# Side-chain swaps in a nanobody against a DUF1653 domain-containing protein

The target is a DUF1653 domain-containing protein from Adhaeribacter.

Target sequence: MTLYNFNKGSHQERTILIGQHGTFLADRPGNQYRVCLYHMGEFYAEAYYQVKNNRLELVRGFKNQEFLEPYLDKIILPDIC

Starting nanobody binder, numbered sequentially along the chain: QVQLQESGGGLVQPGGSLRLSCAASGTLASIDLLGWYRQAPGKERELVASIDSDGGTLYAESVEGRFTISRDNVKNTLYLQMNSLKPEDTAMYYCRDILSGSWGQGTQVTVSS

Modelled complex:
């Protein structure tokens, strides 16, 4: 699974792929979202859940490790993805 | 802090097209995740489309194939091209720097016959 092919997918397709291939690493708060981070092998994925209704609104993939920095000190309970 | 201002909304007939613009007061290229949201009367604000710094895009299922998000880092502007508009697309449209949480003030799009 490559980042390119993941980011070509629809919201539904990306959501399914996280369930099939993703390993949960961490979560963080993010501006009215709860953001869950997954390891996808050669890349990472973030799933953005709206805090107020727990709806999964956005899934994105990335390779840039700078985006991992918010997770170094954070553990969000109780709704771990 | 980046300030965002939407424009380009208006009244359009079903099947018509509009292009929304979102001007940024700072450097748009430094914003890693941008999005367009909309809020119809009596409903919650929802994500319509997002674009990351690498050009990766995501669309809500309801707009897939009809809307196109793009960014012009030279002009510091985020765009939403809306084609094949339906009455269901009637809403206030907002641009957002998703990672910082900053919102624009919104531009109204009304689709009616």
């Amino acid at each position: 699974m490559t980042l390119y092919n993941f980011n070509k997918g629809s919201h539904q397709e990306r959501t399914i792929l996280i369930g099939q291939h993703g390993t949960f690493l961490a979560d963080r708060p993010g501006n009215q979202y709860r953001v869950c981070l997954y390891h996808m092998g050669e890349f990472y994925a973030e799933a953005y859940y709206q805090v107020k209704n727990n709806r999964l609104e956005l899934v994105r993939g990335f390779k840039n490790q700078e985006f991992l920095e918010p997770y170094l000190d954070k553990i969000i309970l109780p709704d771990i993805c | 802090q980046v300030q965002l201002q939407e424009s380009g909304g208006g009244l359009v007939q079903p099947g018509g097209s509009l292009r929304l613009s979102c001007a940024a007061s700072g450097t748009l290229a430094s914003i890693d995740l941008l999005g367009w949201y909309r809020q119809a009367p009596g409903k919650e604000r929802e994500l319509v489309a997002s674009i990351d710094s690498d050009g990766g895009t995501l669309y809500a299922e309801s707009v897939e194939g009809r809307f196109t998000i793009s960014r012009d880092n030279v002009k510091n502007t985020l765009y939403l091209q809306m084609n094949s508009l339906k009455p269901e697309d009637t809403a206030m449209y907002y641009c957002r720097d998703i990672l910082s949480g900053s919102w624009g003030q919104g531009t109204q799009v009304t689709v009616s016959s």

All structures and binding effects here are computational predictions, with no experimental measurements behind them.

## Trial 1: Leu58Tyr

The binder's Leu58, in CDR2, rests against the target's His11, Arg14 and Leu58. Following Leu58Tyr, predicted binding to the target is greatly enhanced, and the variant becomes the running best.

The tyrosine lies against the target's Asn7, Leu58 and Arg60. Elsewhere, the binder's Asp32 gains a salt bridge with target Arg60, and its Tyr37 settles against target Tyr33. A broad ring with a polar tip probably suits this mixed polar and hydrophobic surface better than leucine does.

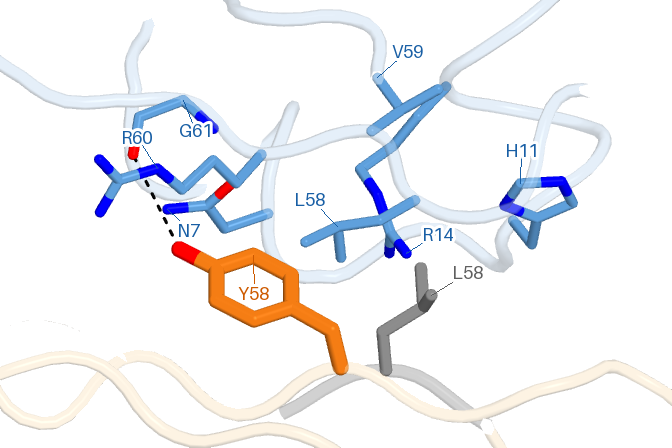
Leu58Tyr near target Asn7, His11, Arg14, Leu58 and Arg60, with the old side chain gray, the new one orange and target residues blue. In every panel, a dashed line is a polar contact in that particular model; the text counts only contacts that most of the models share.

## Trial 2: Asp52Glu

The binder's Asp52, in CDR2, forms a salt bridge with the target's Arg60. If the binder is edited by Asp52Glu, it is predicted to bind much less strongly, so the swap is dropped.

No reliable pose emerges. Since glutamate keeps the charge, the likely problem is its extra methylene, which changes where the carboxylate can sit.

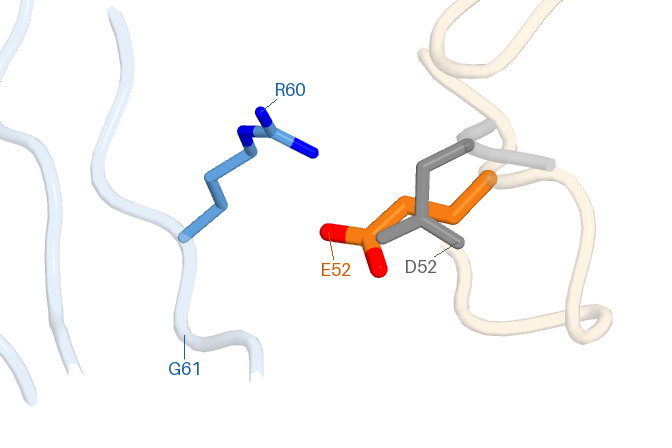
Asp52Glu beside target Arg60 and Gly61.

## Trial 3: Asp54Asn, Arg96Glu and Gly101Asn

The binder's Asp54, in CDR2, touches target Phe67. In CDR3, its Arg96 hydrogen-bonds to target Gln32 and its Gly101 grazes target Asn31. In silico, the affinity of the variant with Asp54Asn, Arg96Glu and Gly101Asn declines sharply relative to the running best, and none of the swaps is kept.

The binder cannot be placed with confidence. Removing one charge, reversing another and replacing a flexible glycine could each do harm, and this trial cannot separate them.

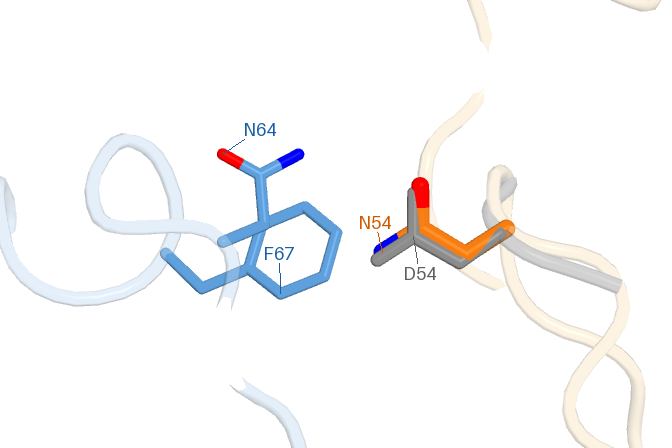
Asp54Asn, laid onto the earlier design's pose, near target Asn64 and Phe67.

## Trial 4: Asp54Tyr

Here the binder's Asp54, next to target Phe67, changes alone. Asp54Tyr sends predicted binding far down against the running best and is discarded.

Although two aromatic rings might in principle stack, no dependable binding mode appears. The CDR2 turn may need a small or acidic side chain here.

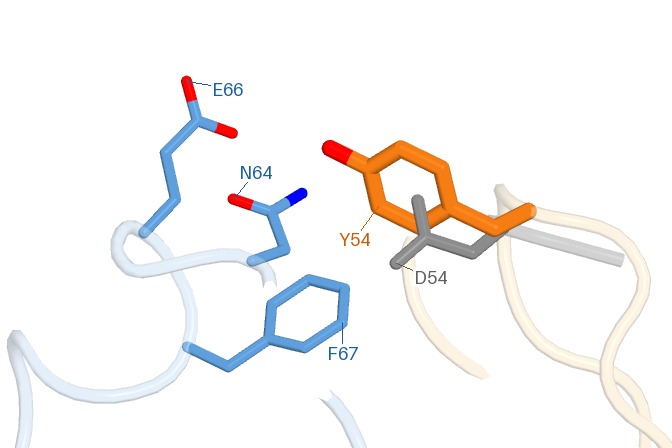
Asp54Tyr, laid onto the earlier design's pose, near target Asn64, Glu66 and Phe67.

## Trial 5: Ser50Phe

The binder's Ser50, in CDR2, makes only glancing contact with target Leu58. The Ser50Phe variant is predicted to engage the target far less strongly than the running best does, and the serine stays.

The modelled complex is too uncertain to show new contacts. A plausible reading is that the space beside the target's leucine cannot hold a phenyl ring.

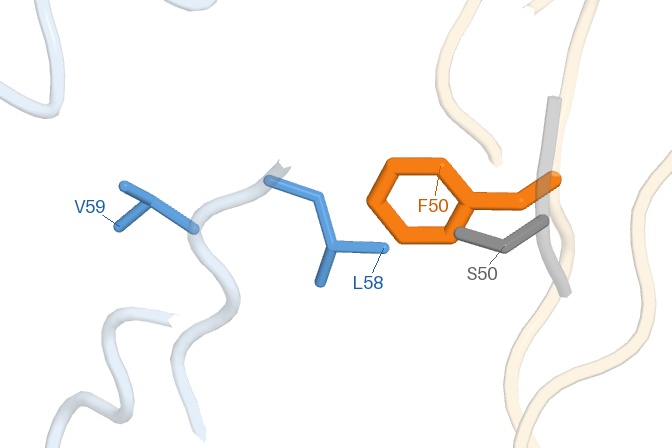
Ser50Phe beside target Leu58 and Val59.

## Trial 6: Ala29Gly, Ser50Thr and Gly56Asn

The binder's Ala29 in CDR1 and Gly56 in CDR2 have no lasting target contacts, while its Ser50 skims target Leu58. With Ala29Gly, Ser50Thr and Gly56Asn in place, the target is predicted to be engaged better than by the running best, and all three carry forward.

Thr50 now sits against target Leu58, Asn56 hydrogen-bonds to target Asn7, and Gly29 still has no steady partner. The binder's Asp54 gains a hydrogen bond to target Asn64, while its Tyr37 no longer leans on target Tyr33. Threonine's added methyl may fill a small gap, but no single swap can be credited.

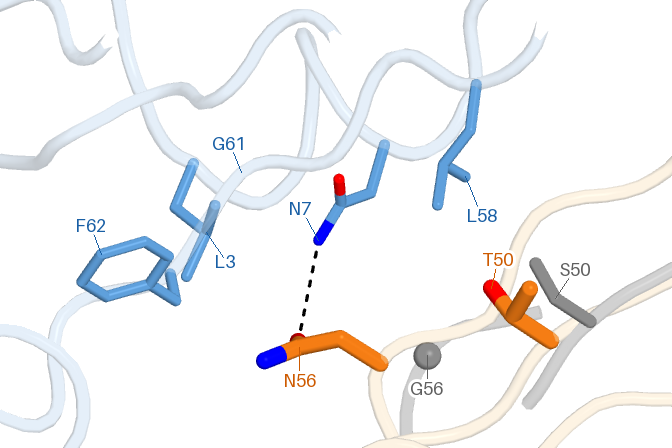
Gly56Asn and Ser50Thr with target Leu3, Asn7, Leu58, Gly61 and Phe62.

## Trial 7: Asp52Lys, Arg96Lys and Leu99His

The binder's Asp52 pairs with target Arg60 and touches Phe67. In CDR3, its Arg96 hydrogen-bonds to target Gln32, and its Leu99 makes a backbone hydrogen bond to target Asn31. Following Asp52Lys, Arg96Lys and Leu99His, predicted binding is greatly reduced, and the running best stands.

No trustworthy pose results. A positive lysine facing the target's Arg60 is an obvious suspect, though the other swaps may contribute.

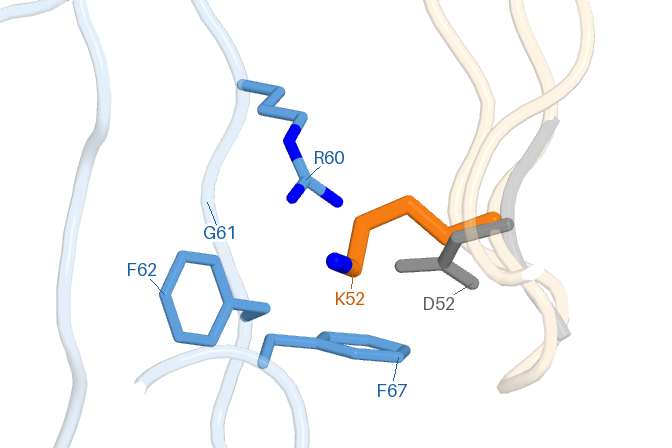
Asp52Lys, laid onto the earlier design's pose, near target Arg60, Gly61, Phe62 and Phe67.

## Trial 8: Ile31Val

The binder's Ile31, in CDR1, has no consistent contact with the target. If the binder is edited by Ile31Val, it is expected to bind much more strongly, making this variant the running best.

Val31 nestles against target Glu66 and Phe67, while the binder's Asp32 leaves Phe67. The binder's Arg96 also gains a hydrogen bond to the backbone of target Asn31. Losing one carbon apparently lets CDR1 settle differently, bringing a compact hydrophobic group to the target's ring.

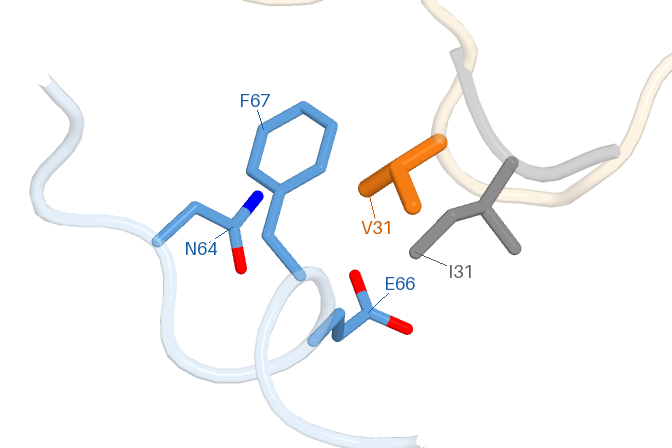
Ile31Val near target Asn64, Glu66 and Phe67.

## Trial 9: Ser30Phe, Asp52Tyr and Ile98Val

The binder's Ser30, in CDR1, hydrogen-bonds to target Glu66, and its Asp52 meets target Arg60 and Phe67. Its Ile98, in CDR3, makes a backbone hydrogen bond to target Asn31. In silico, affinity with Ser30Phe, Asp52Tyr and Ile98Val falls far below that of the running best, and the set is dropped.

The binder's placement becomes uncertain. Two small polar partners of charged target residues give way to bulky rings, and either change could account for the decline.

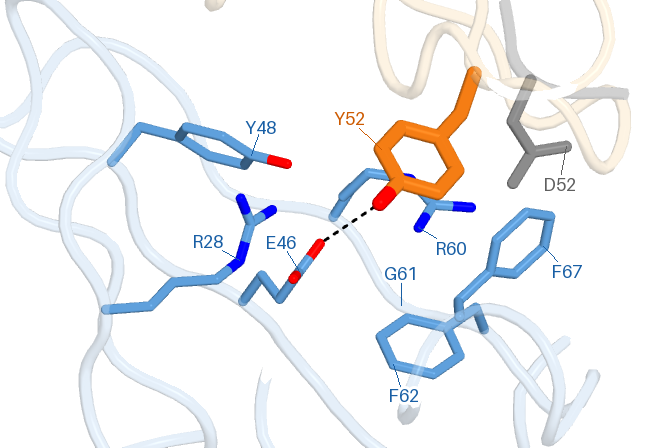
Asp52Tyr among target Arg28, Tyr48, Arg60 and Phe67.

## Trial 10: Asp52Glu

This swap returns on the current running best, where the binder's Asp52 contacts target Arg60 and Phe67. Asp52Glu puts predicted binding far down against the running best, so aspartate remains.

This time contacts can be read. Glu52 keeps the salt bridge with target Arg60 but loses Phe67. The binder's Asn56 gains packing against target Asn7, while its Asp54 loses the hydrogen bond to target Asn64. Charge alone appears insufficient, as the longer side chain seems to disturb the surrounding loop.

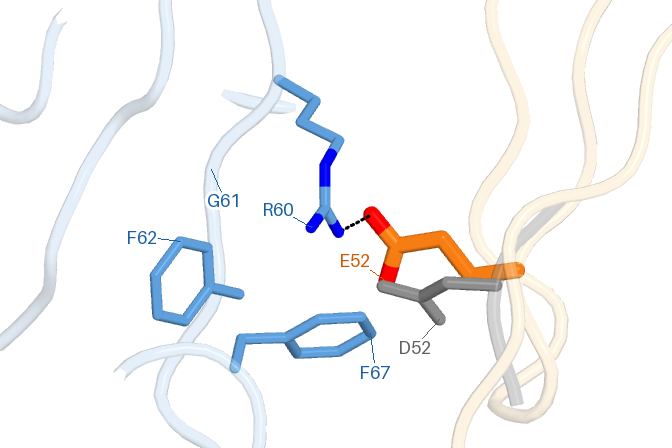
Asp52Glu with target Arg60, Gly61, Phe62 and Phe67.

## Trial 11: Asp54His

The binder's Asp54 lies against target Asn64 and hydrogen-bonds to it. The Asp54His variant is predicted to engage the target much less strongly than the running best does, and it is set aside.

Histidine keeps both interactions with Asn64, so the contacts do not explain the loss. Taken with the asparagine and tyrosine variants, it suggests that aspartate's charge or its influence on the turn matters.

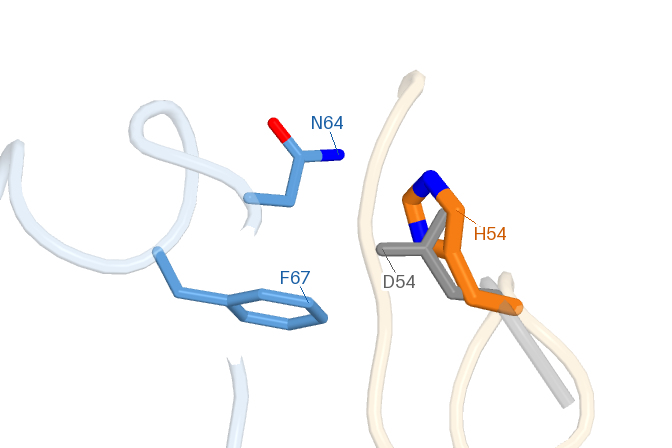
Asp54His beside target Asn64 and Phe67.

## Trial 12: Ile98Val, Ser100Asp and Gly101Val

In the binder's CDR3, Ile98 makes a backbone hydrogen bond to target Asn31, which Ser100 and Gly101 only brush. With Ile98Val, Ser100Asp and Gly101Val in place, predicted engagement is far worse than for the running best, and none is retained.

Val98 now contacts target Tyr33 and Tyr48, Asp100 grazes target Asn31 and Gln32, and Val101 presses on Asn31. The binder's Asp32 and Asp54 reach target Phe67, and its Leu33 reaches Tyr48. However, binder Val31 loses target Glu66 and Phe67, and binder Arg96 loses the Asn31 backbone. The new contacts seem to displace more useful ones.

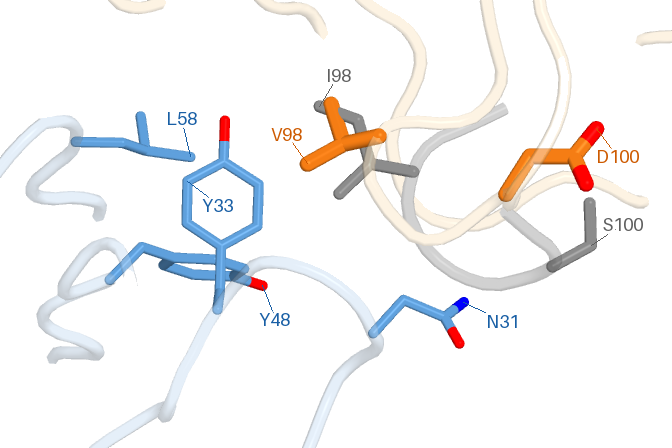
Ile98Val and Ser100Asp near target Asn31, Tyr33, Tyr48 and Leu58.

## Trial 13: Leu99Ile

The binder's Leu99 holds target Asn31 through a backbone hydrogen bond. Following Leu99Ile, predicted binding is essentially unaltered, and the running best keeps its leucine.

Ile99 makes the same bond. A main-chain interaction probably depends little on which of these isomers is present.

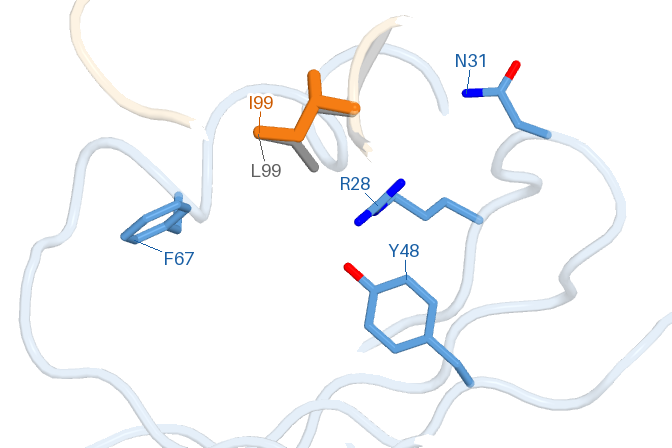
Leu99Ile near target Arg28, Asn31, Tyr48 and Phe67.

## Trial 14: Thr50Trp

The binder's Thr50 rests on target Leu58. If the binder is edited by Thr50Trp, it is predicted to bind far less strongly, so threonine stays.

Tryptophan reaches target Leu58 and Arg60, but the pose shifts. Binder Val31 loses target Glu66 and Phe67, and binder Leu33 trades Arg60 for Tyr48. Binder Asp32 picks up Phe67 and a salt bridge with Arg60. As with phenylalanine, the ring seems too large and probably levers the binder out of position.

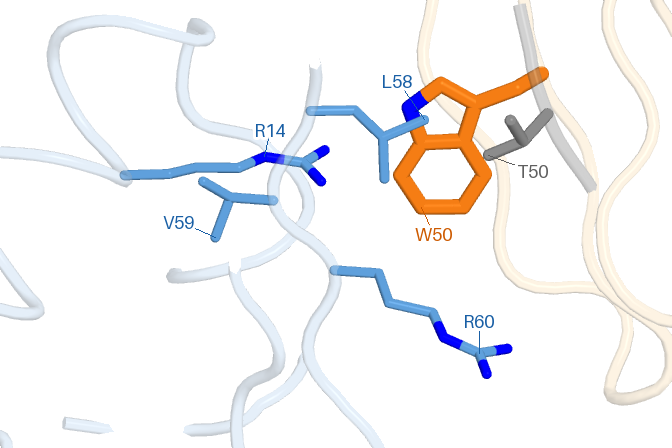
Thr50Trp with target Arg14, Leu58, Val59 and Arg60.

## Trial 15: Ser100Arg

The binder's Ser100 lies just within reach of target Asn31. In silico, the Ser100Arg variant's affinity is on par with the running best, and the swap is not adopted.

Arginine likewise only skims Asn31. Its length and charge presumably extend into solvent.

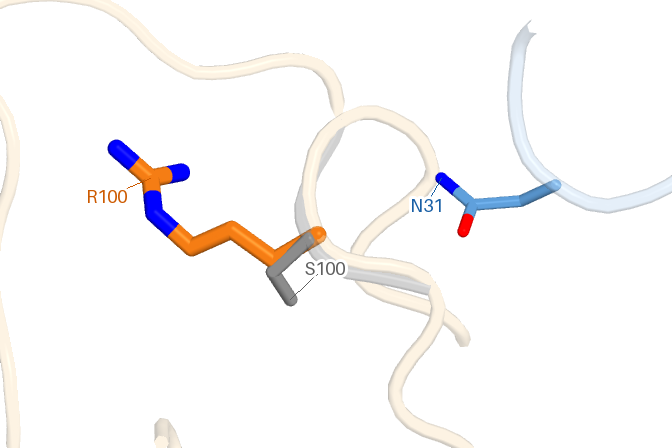
Ser100Arg near target Asn31.

## Trial 16: Asn56His

The binder's Asn56 hydrogen-bonds to target Asn7. Asn56His leaves predicted binding about flat against the running best, which retains asparagine.

Histidine gives up that bond for faint contacts with target Leu3, Asn7, Gly61 and Phe62. Either the bond contributes little or these light touches make up for it.

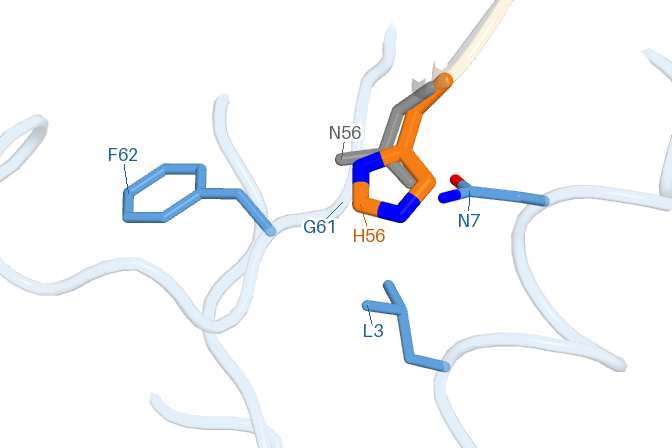
Asn56His near target Leu3, Asn7, Gly61 and Phe62.

## Trial 17: Ile98Val

The binder's Ile98, whose backbone bonds to target Asn31, now changes alone. The Ile98Val variant is predicted to engage the target about as strongly as the running best does, and it is not carried forward.

The backbone bond survives. The losses in trials 9 and 12 therefore probably stem from the accompanying swaps or from the combinations.

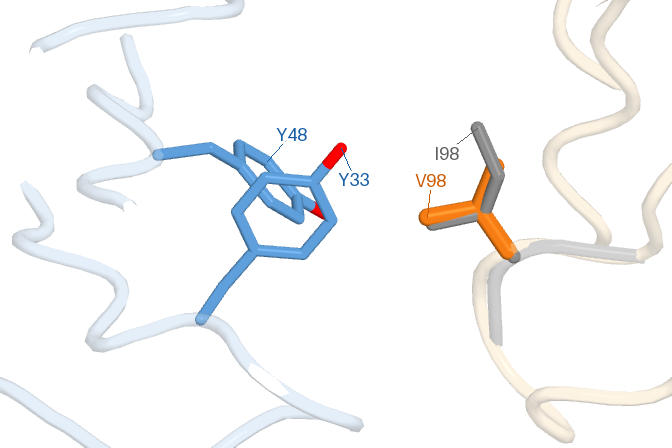
Ile98Val near target Tyr33 and Tyr48.

## Trial 18: Ser100Thr

The binder's Ser100 has only marginal contact with target Asn31. With Ser100Thr in place, the target is predicted to be engaged about as well as by the running best, and serine is kept.

Threonine makes the same slight contact, consistent with a position on the rim of the interface.

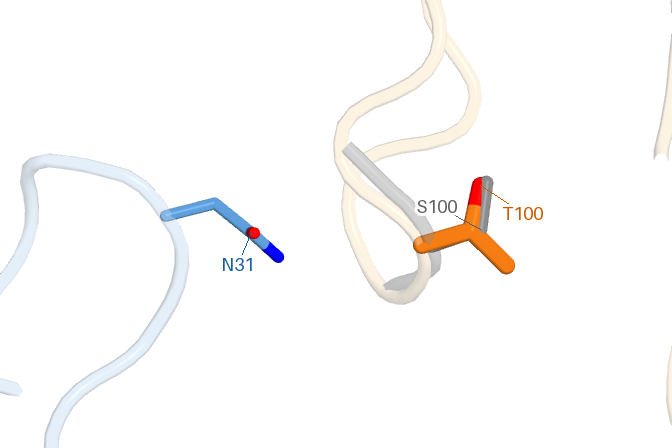
Ser100Thr near target Asn31.

## What this target wants from a binder

The best design overall comes from trial 8 and carries Ala29Gly, Ile31Val, Ser50Thr, Gly56Asn and Leu58Tyr. Its interface is modelled with confidence, and its predicted binding is far better than that of the starting nanobody.

Final sequence: QVQLQESGGGLVQPGGSLRLSCAASGTLGSVDLLGWYRQAPGKERELVATIDSDGNTYYAESVEGRFTISRDNVKNTLYLQMNSLKPEDTAMYYCRDILSGSWGQGTQVTVSS

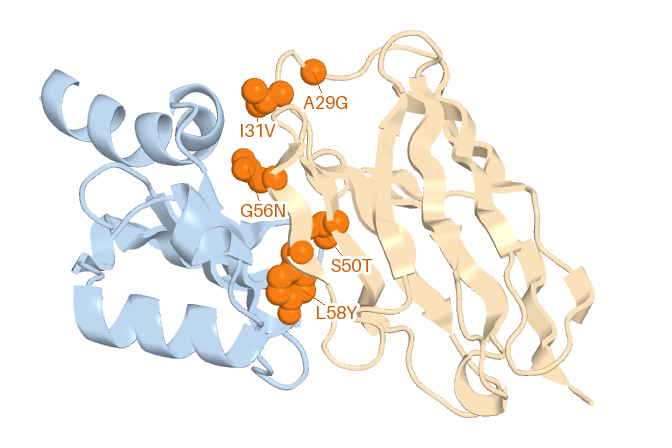
The final complex, with the target pale blue, the binder pale orange and side chains that differ from the start as orange spheres.

The predictions favor a CDR2 closely fitted to the target strand bearing Leu58 and Arg60. They prefer tyrosine at binder position 58, which in the final model touches target His11, Arg14, Leu58 and Val59 and hydrogen-bonds to His11 and the Glu57 backbone. Binder position 50 suits a small side chain such as threonine. Binder positions 52 and 54 call for aspartate, facing target Arg60 and Asn64 respectively.

In CDR1, the predictions favor a compact valine at position 31 against target Glu66 and Phe67, beside the hydrogen bond from binder Ser30 to Glu66. CDR3 holds target Asn31 and Gln32 through Arg96, and Asn31 also through the backbone at positions 98 and 99. Framework contacts, untested by swaps, include binder Tyr37 with target Tyr33, binder Glu44 with target Lys52, and binder Leu47 with target Glu57 and Leu58.

Similar aliphatic residues at binder positions 98 and 99, histidine at 56, and arginine or threonine at 100 make little predicted difference. Swaps at Ser30, Arg96 and Gly101 appear only in combinations that fare poorly, so their separate effects are unknown. The predictions argue most clearly against aromatic bulk at position 50 and against replacing either of the aspartates at 52 and 54, even when the replacement preserves a salt bridge or hydrogen bond.